# Nanobody designs against a bacterial stress-response A/B barrel domain-containing protein

Target sequence: MIRHCVFIRFKPTISPAYKAELFNEIDSLKDRLPGMAAVHIGTNVSPEEGMDKGFGDGFIVDFEDSFSRDAYLADPEHRETGARLVAAAEGGIAGILVYDLETDD

Starting nanobody, numbered sequentially along the chain: EVQLVESGGGVVQPGGSLRLSCAASGFLSSFNRAYWYRQAAGIERELIATINSRGDANYVDSVKGRFTISRDNSENTMYLQMNSLRAEDTGLYYCARIDFLNFFADYWGQGTLVTVSS

Predicted starting complex, target first:
């Protein structure tokens, strides 16, 4: 299983409604893309203040395998939403942290 | 601007082999991922193989063990070796490159036709 972790430092001008819109678009892909098992959306609730480096919002996608993750990354709807996420992030790409974990399930 | 040109398509009997090439002109960042897609008549384009800059390859189940994606040392050309071809492999084959560091820029070839017929 691949856990695709995406954490975002949004620009201060981005409304909570727009964040929710972008994240719901990512969530909706699981209804169409094979091997996209789950989407976990949220904000940082860790009591370890300052350790998130400003990446306070994000999502985690559970993929069955690396091919399913690659198909997601290449999907045209994902790429359109991804471009809007980059545009909403503080410093563009610099405001997006991506980390993929491979797990045994 | 990057241009991709596929070659190596043709007519082949079931059980046969073809090697597709995708030559890139222009500059590609080392962070580009490379992809092969295929499209049969009346069907949406299907992703079949991926390869990253480290050479890690992934395949859709229908081609695992029969197809191999690879890239050359310069990363300007990638290949799809297709073995044990079946009638259902018939279609137009596209290469694509996506640069996630350059605002998700994508580059597509024009396609090369593969026909598997008895």
């Amino acid at each position: 299983m691949i856990r695709h972790c995406v954490f975002i430092r949004f620009k201060p001008t981005i409304s909570p409604a727009y964040k929710a819109e972008l994240f719901n678009e990512i969530d909706s892909l699981k209804d169409r893309l094979p091997g996209m098992a789950a989407v976990h959306i949220g904000t940082n609730v860790s009591p370890e203040e300052g350790m998130d480096k400003g990446f306070g919002d994000g999502f985690i996608v559970d993929f069955e395998d690396s091919f399913s993750r690659d198909a997601y990354l290449a999907d045209p709807e994902h790429r359109e939403t991804g471009a809007r996420l980059v545009a909403a992030a503080e410093g563009g790409i610099a405001g997006i942290l991506v980390y993929d974990l491979e797990t045994d399930d | 601007e990057v241009q991709l040109v596929e070659s190596g398509g043709g007519v082949v009997q079931p059980g046969g082999s073809l090697r597709l090439s995708c030559a890139a002109s222009g500059f590609l960042s080392s962070f580009n991922r490379a992809y092969w897609y295929r499209q049969a008549a009346g069907i949406e384009r299907e992703l079949i193989a991926t390869i990253n800059s480290r050479g890690d390859a992934n395949y859709v189940d229908s081609v695992k063990g029969r197809f191999t994606i690879s890239r050359d040392n310069s990363e300007n050309t990638m290949y799809l070796q297709m073995n044990s071809l079946r009638a259902e492999d018939t279609g137009l084959y596209y290469c694509a490159r996506i640069d996630f560091l350059n605002f998700f820029a994508d580059y597509w070839g024009q396609g090369t036709l593969v026909t598997v017929s008895s």

Every structure here, and every gain, loss or tie, is computed rather than measured.

## D106I

Problem: What happens when isoleucine replaces Asp106 in the binder's CDR3 loop?

Solution: The design is predicted to bind far more tightly and becomes the working design. Ile106 gives up a salt bridge to target Arg79 but still rests against it. Binder Leu101 also gains contact with target Ile93, and binder Phe104 with target His78. A nonpolar group may suit the arginine's hydrocarbon stem and help the loop settle.

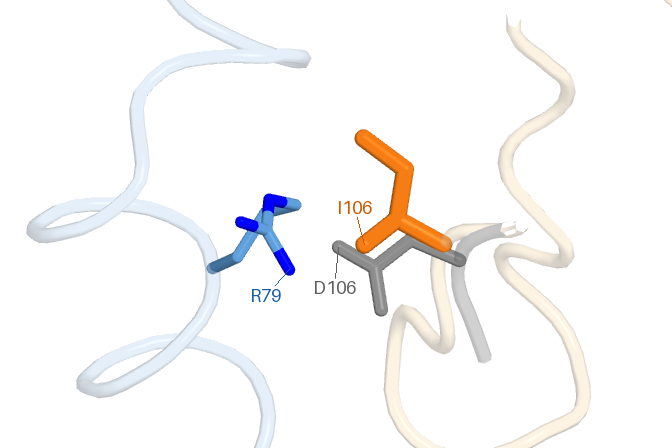
D106I beside target Arg79, with the old side chain gray, the new one orange and target residues blue. The close-ups each come from a single predicted structure, whose polar contacts are dashed; the discussion ignores those that don't recur across predictions.

## I98L

Problem: Can leucine stand in for its isomer, Ile98, in CDR3?

Solution: Predicted affinity is lower, so Ile98 stays. Both side chains lie against target Ala74 and Arg79, so the contacts do not explain the loss. Where the side chain branches may matter.

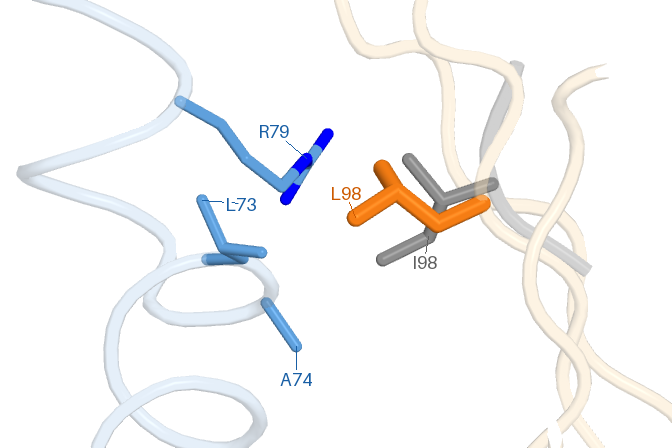
I98L with target Leu73, Ala74 and Arg79.

## N58T

Problem: How does threonine compare with Asn58 in the binder's CDR2?

Solution: It is predicted to weaken binding, and Asn58 remains. Either residue touches target Ser66 and Phe67 and hydrogen-bonds to Asp70. The shorter, branched threonine perhaps meets these partners with poorer geometry.

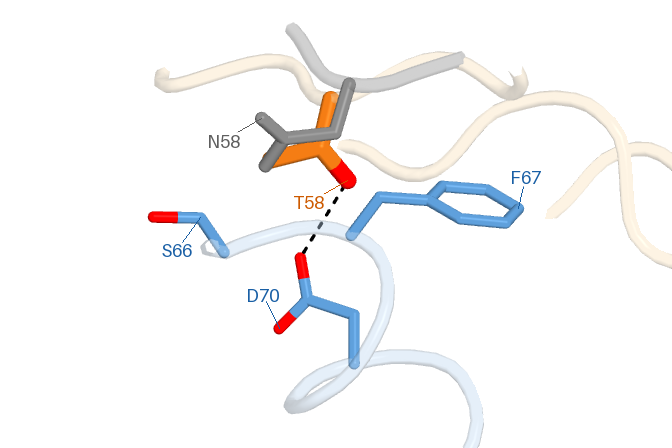
N58T with target Ser66, Phe67 and Asp70.

## I106R

Problem: What follows from putting arginine at CDR3 position 106?

Solution: This design is predicted to bind far worse, so Ile106 stays. Isoleucine lay against target Arg79, whereas the arginine variant cannot be reliably placed. Repulsion between the positive charges is a plausible cause.

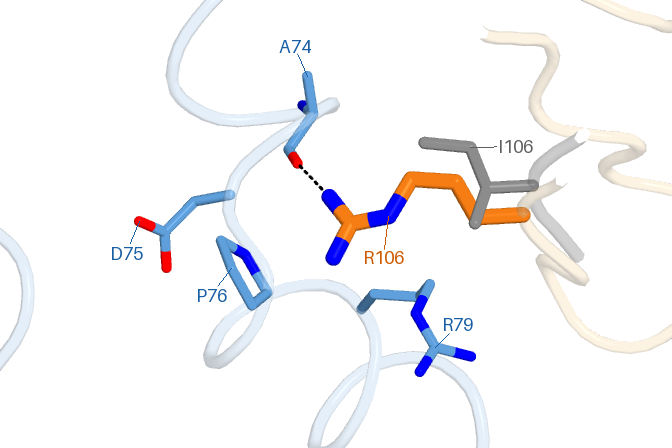
I106R with target Ala74, Asp75, Pro76 and Arg79.

## F104D

Problem: What if aspartate replaces the aromatic Phe104 in CDR3?

Solution: Predicted affinity is much lower, and the change is dropped. Phe104 covers target His78, Arg79, Gly82 and Ala83, with a backbone hydrogen bond to Arg79. Aspartate only grazes Arg79 and Ala83, and is probably too small and polar for this helical surface.

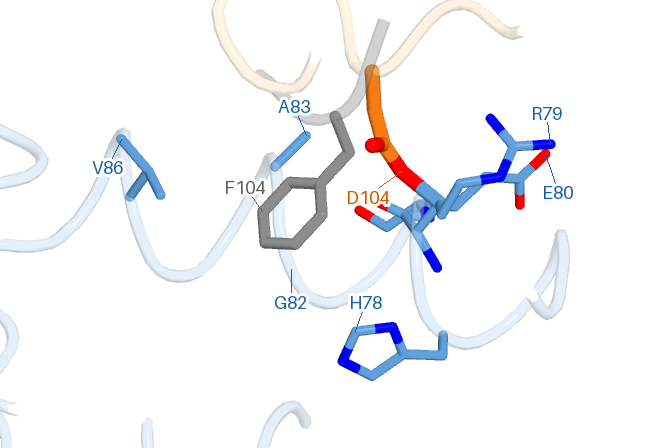
F104D with target His78, Arg79, Gly82 and Ala83.

## F104W

Problem: How does a larger aromatic, tryptophan, fare at binder position 104?

Solution: It is predicted to bind more weakly than phenylalanine, which stays. Trp104 keeps the same target contacts, including the backbone hydrogen bond, and also reaches Val86. The contacts leave the loss unexplained, though the extra bulk may fit awkwardly.

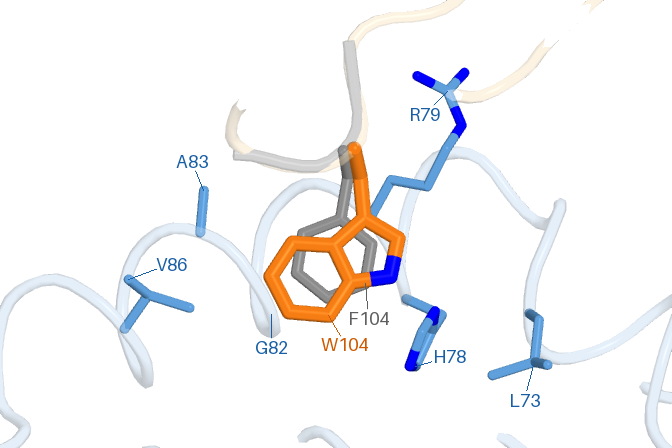
F104W with target His78, Arg79, Gly82, Ala83 and Val86.

## F104Y

Problem: What does adding a hydroxyl to the binder's Phe104 do?

Solution: Predicted affinity is about the same, and the working design keeps Phe104. Tyrosine loses contact with target Ala83 but retains His78, Gly82 and Arg79, backbone hydrogen bond included. The variants here suggest a preference for a ring of phenylalanine's size.

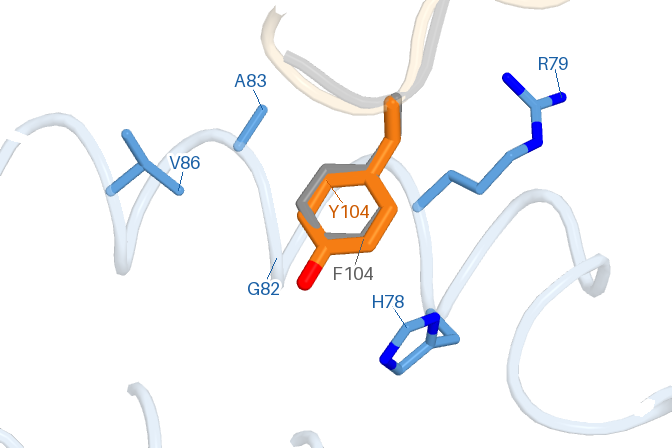
F104Y with target His78, Arg79, Gly82 and Ala83.

## N58S

Problem: What is the effect of shortening CDR2's Asn58 to serine?

Solution: The design is predicted to bind worse and is set aside. Ser58 still meets target Ser66 and Phe67 and hydrogen-bonds to Asp70. As with threonine, no lost contact accounts for the result, but asparagine's longer reach may fit better.

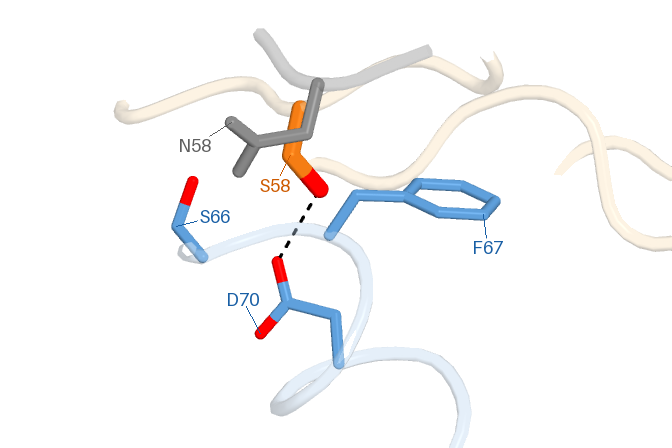
N58S with target Ser66, Phe67 and Asp70.

## Y59R

Problem: Does exchanging CDR2's Tyr59 for arginine matter?

Solution: The change is predicted to weaken binding, so Tyr59 stays. Both residues merely brush target Phe67, which offers no clear reason for the difference.

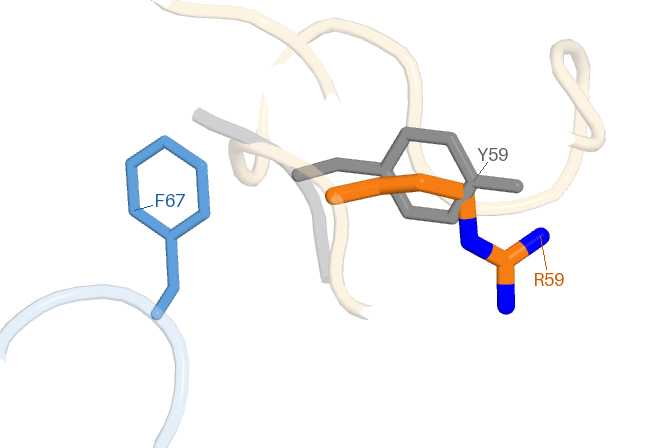
Y59R with target Phe67.

## F103Y

Problem: How does tyrosine compare with Phe103 in CDR3?

Solution: The two are predicted to bind about equally well, and Phe103 is retained. Both rings sit on target Ala83 and Val86, and tyrosine extends to Ala87. The shared ring probably supplies most of the useful packing.

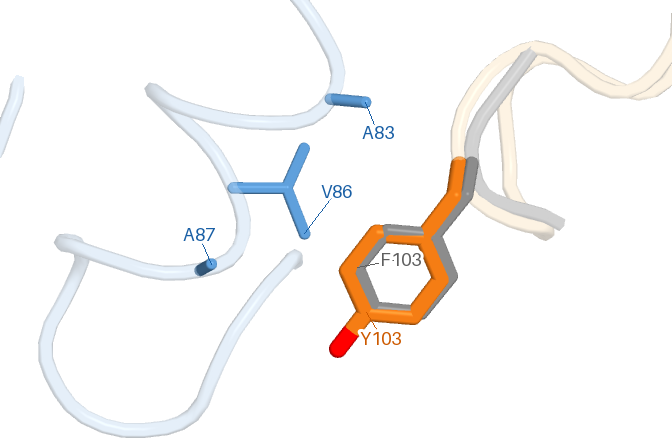
F103Y with target Ala83, Val86 and Ala87.

## F100G

Problem: What happens when CDR3's Phe100 becomes glycine?

Solution: Predicted affinity is lower, so Phe100 stays. Its ring lay against target Leu73, whereas glycine only skims Ile93. Binder Phe104 also trades target His78 for Val86. Removing the ring likely costs hydrophobic contact and lets the loop shift.

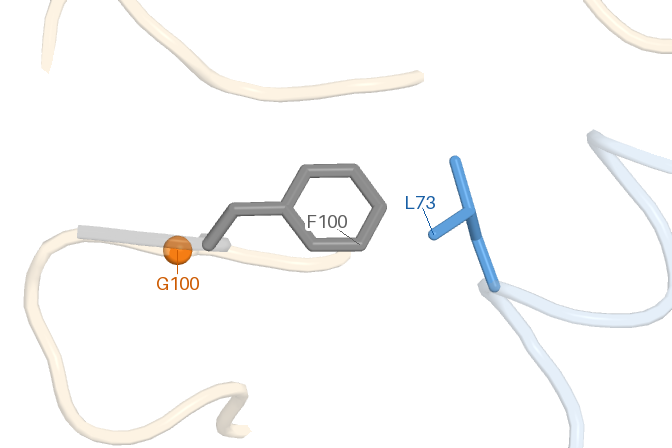
F100G with target Leu73.

## Y59I

Problem: How does nonpolar isoleucine fare in place of the binder's Tyr59?

Solution: This design is predicted to bind more weakly and is not kept. Contact with target Phe67 is marginal before and after. Since charged and nonpolar replacements both lose ground, tyrosine may support the binder's own structure.

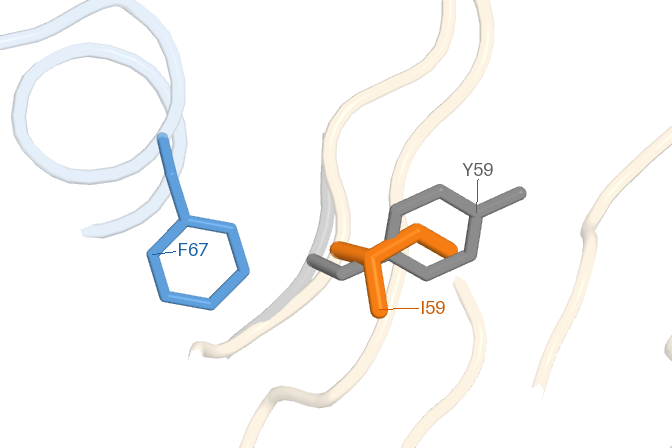
Y59I with target Phe67.

## R33Q

Problem: What if neutral glutamine replaces Arg33 in the binder's CDR1?

Solution: The design is predicted to bind better, and R33Q joins D106I in the working design. Arg33 formed a salt bridge with target Asp70 but sat near the target's positive Arg69. Gln33 hydrogen-bonds to Asp70, presumably keeping a useful partner while relieving repulsion.

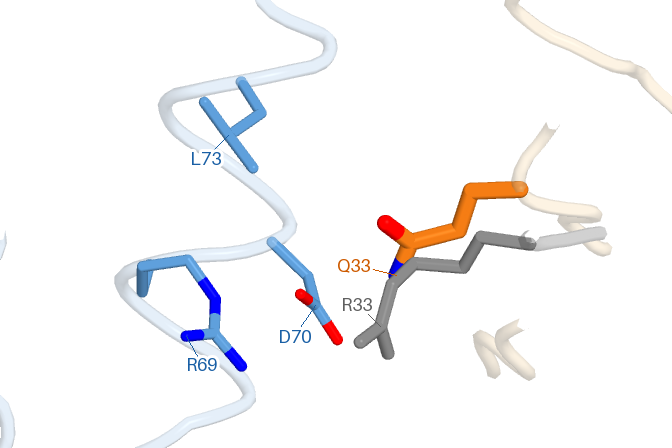
R33Q with target Arg69, Asp70 and Leu73.

## N58Y

Problem: What does an aromatic tyrosine do at CDR2 position 58?

Solution: It is predicted to weaken binding greatly, so Asn58 stays. Asparagine fitted against target Ser66 and Phe67 and hydrogen-bonded to Asp70, but no dependable bound arrangement emerges with tyrosine. The ring may be too large for the space.

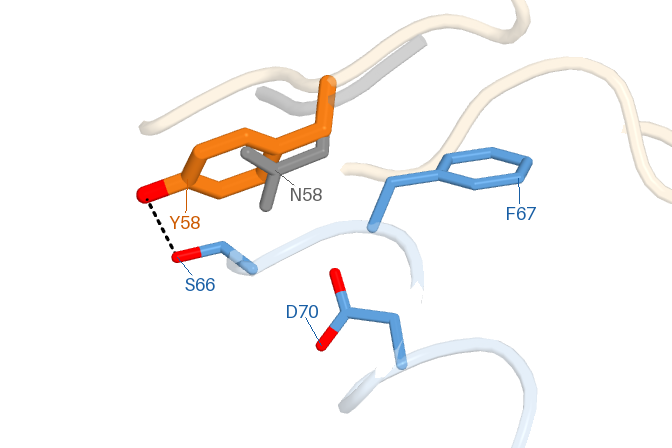
N58Y with target Ser66, Phe67 and Asp70.

## T50Y

Problem: Can tyrosine take over from Thr50 in CDR2?

Solution: Predicted affinity is far lower, and Thr50 remains. Threonine nestles against target Asp70 and hydrogen-bonds to it. The tyrosine variant's placement is uncertain, so crowding near Asp70 is only a possible explanation.

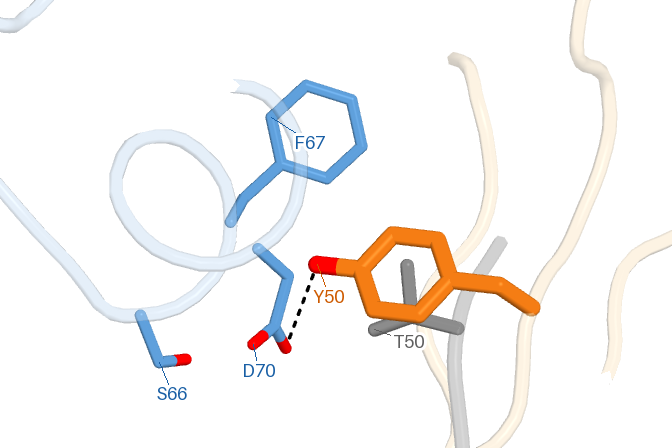
T50Y with target Ser66, Phe67 and Asp70.

## I106E

Problem: How does glutamate compare with Ile106 in CDR3?

Solution: The design is predicted to bind worse, so Ile106 is kept. Glu106 still lies against target Arg79 and adds a salt bridge to it. As with aspartate, that pairing may not repay the cost of stripping water from a charged group.

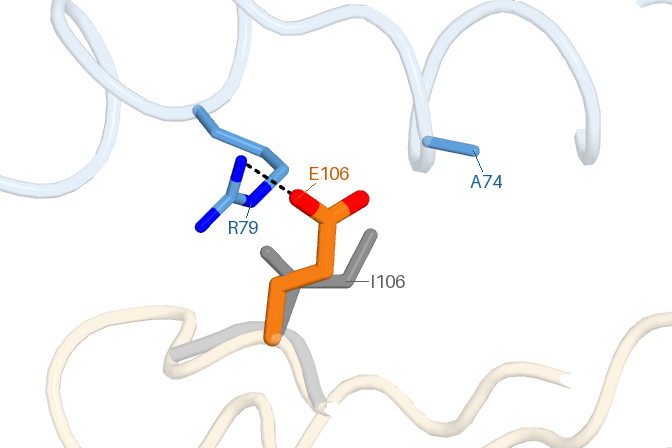
I106E with target Ala74 and Arg79.

## What the target wants from a binder

The best design overall carries R33Q and D106I. It is predicted to bind far more tightly than the start, with moderate confidence in the modelled interface.

Its sequence: EVQLVESGGGVVQPGGSLRLSCAASGFLSSFNQAYWYRQAAGIERELIATINSRGDANYVDSVKGRFTISRDNSENTMYLQMNSLRAEDTGLYYCARIDFLNFFAIYWGQGTLVTVSS

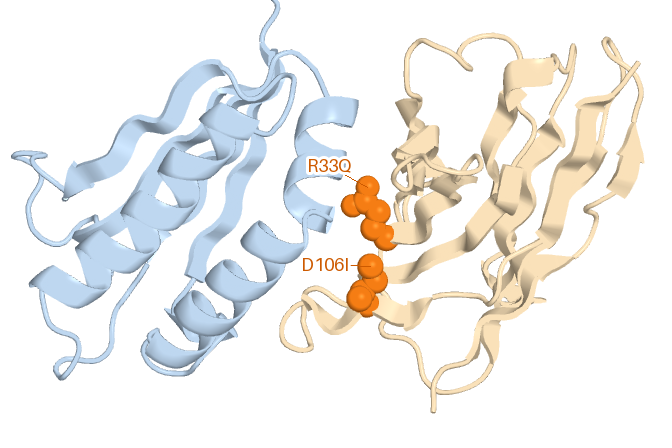
The whole final complex, with the target pale blue, the binder pale orange and the R33Q and D106I side chains as orange spheres.

Around target Asp70, the predictions favor neutral hydrogen-bonding side chains on the binder: Gln33, Thr50 and Asn58. Nearby, binder Leu47 and Val60 cover target Phe67, and binder Tyr35 meets target Ala74, though these positions were not varied.

Along the target's helical surface from Leu73 to Val86, they favor a hydrophobic CDR3: isoleucine at 98 and 106 against target Arg79, phenylalanine at 100, and phenylalanine or tyrosine at 103 and 104.

In the binder, the predictions argue against either charge at 106, arginine at 33, tyrosine at 50 or 58, aspartate or tryptophan at 104, and removing the rings at 59 and 100. Even conservative changes at 58 and 98 lower predicted affinity, and an added contact or salt bridge does not by itself mean tighter predicted binding.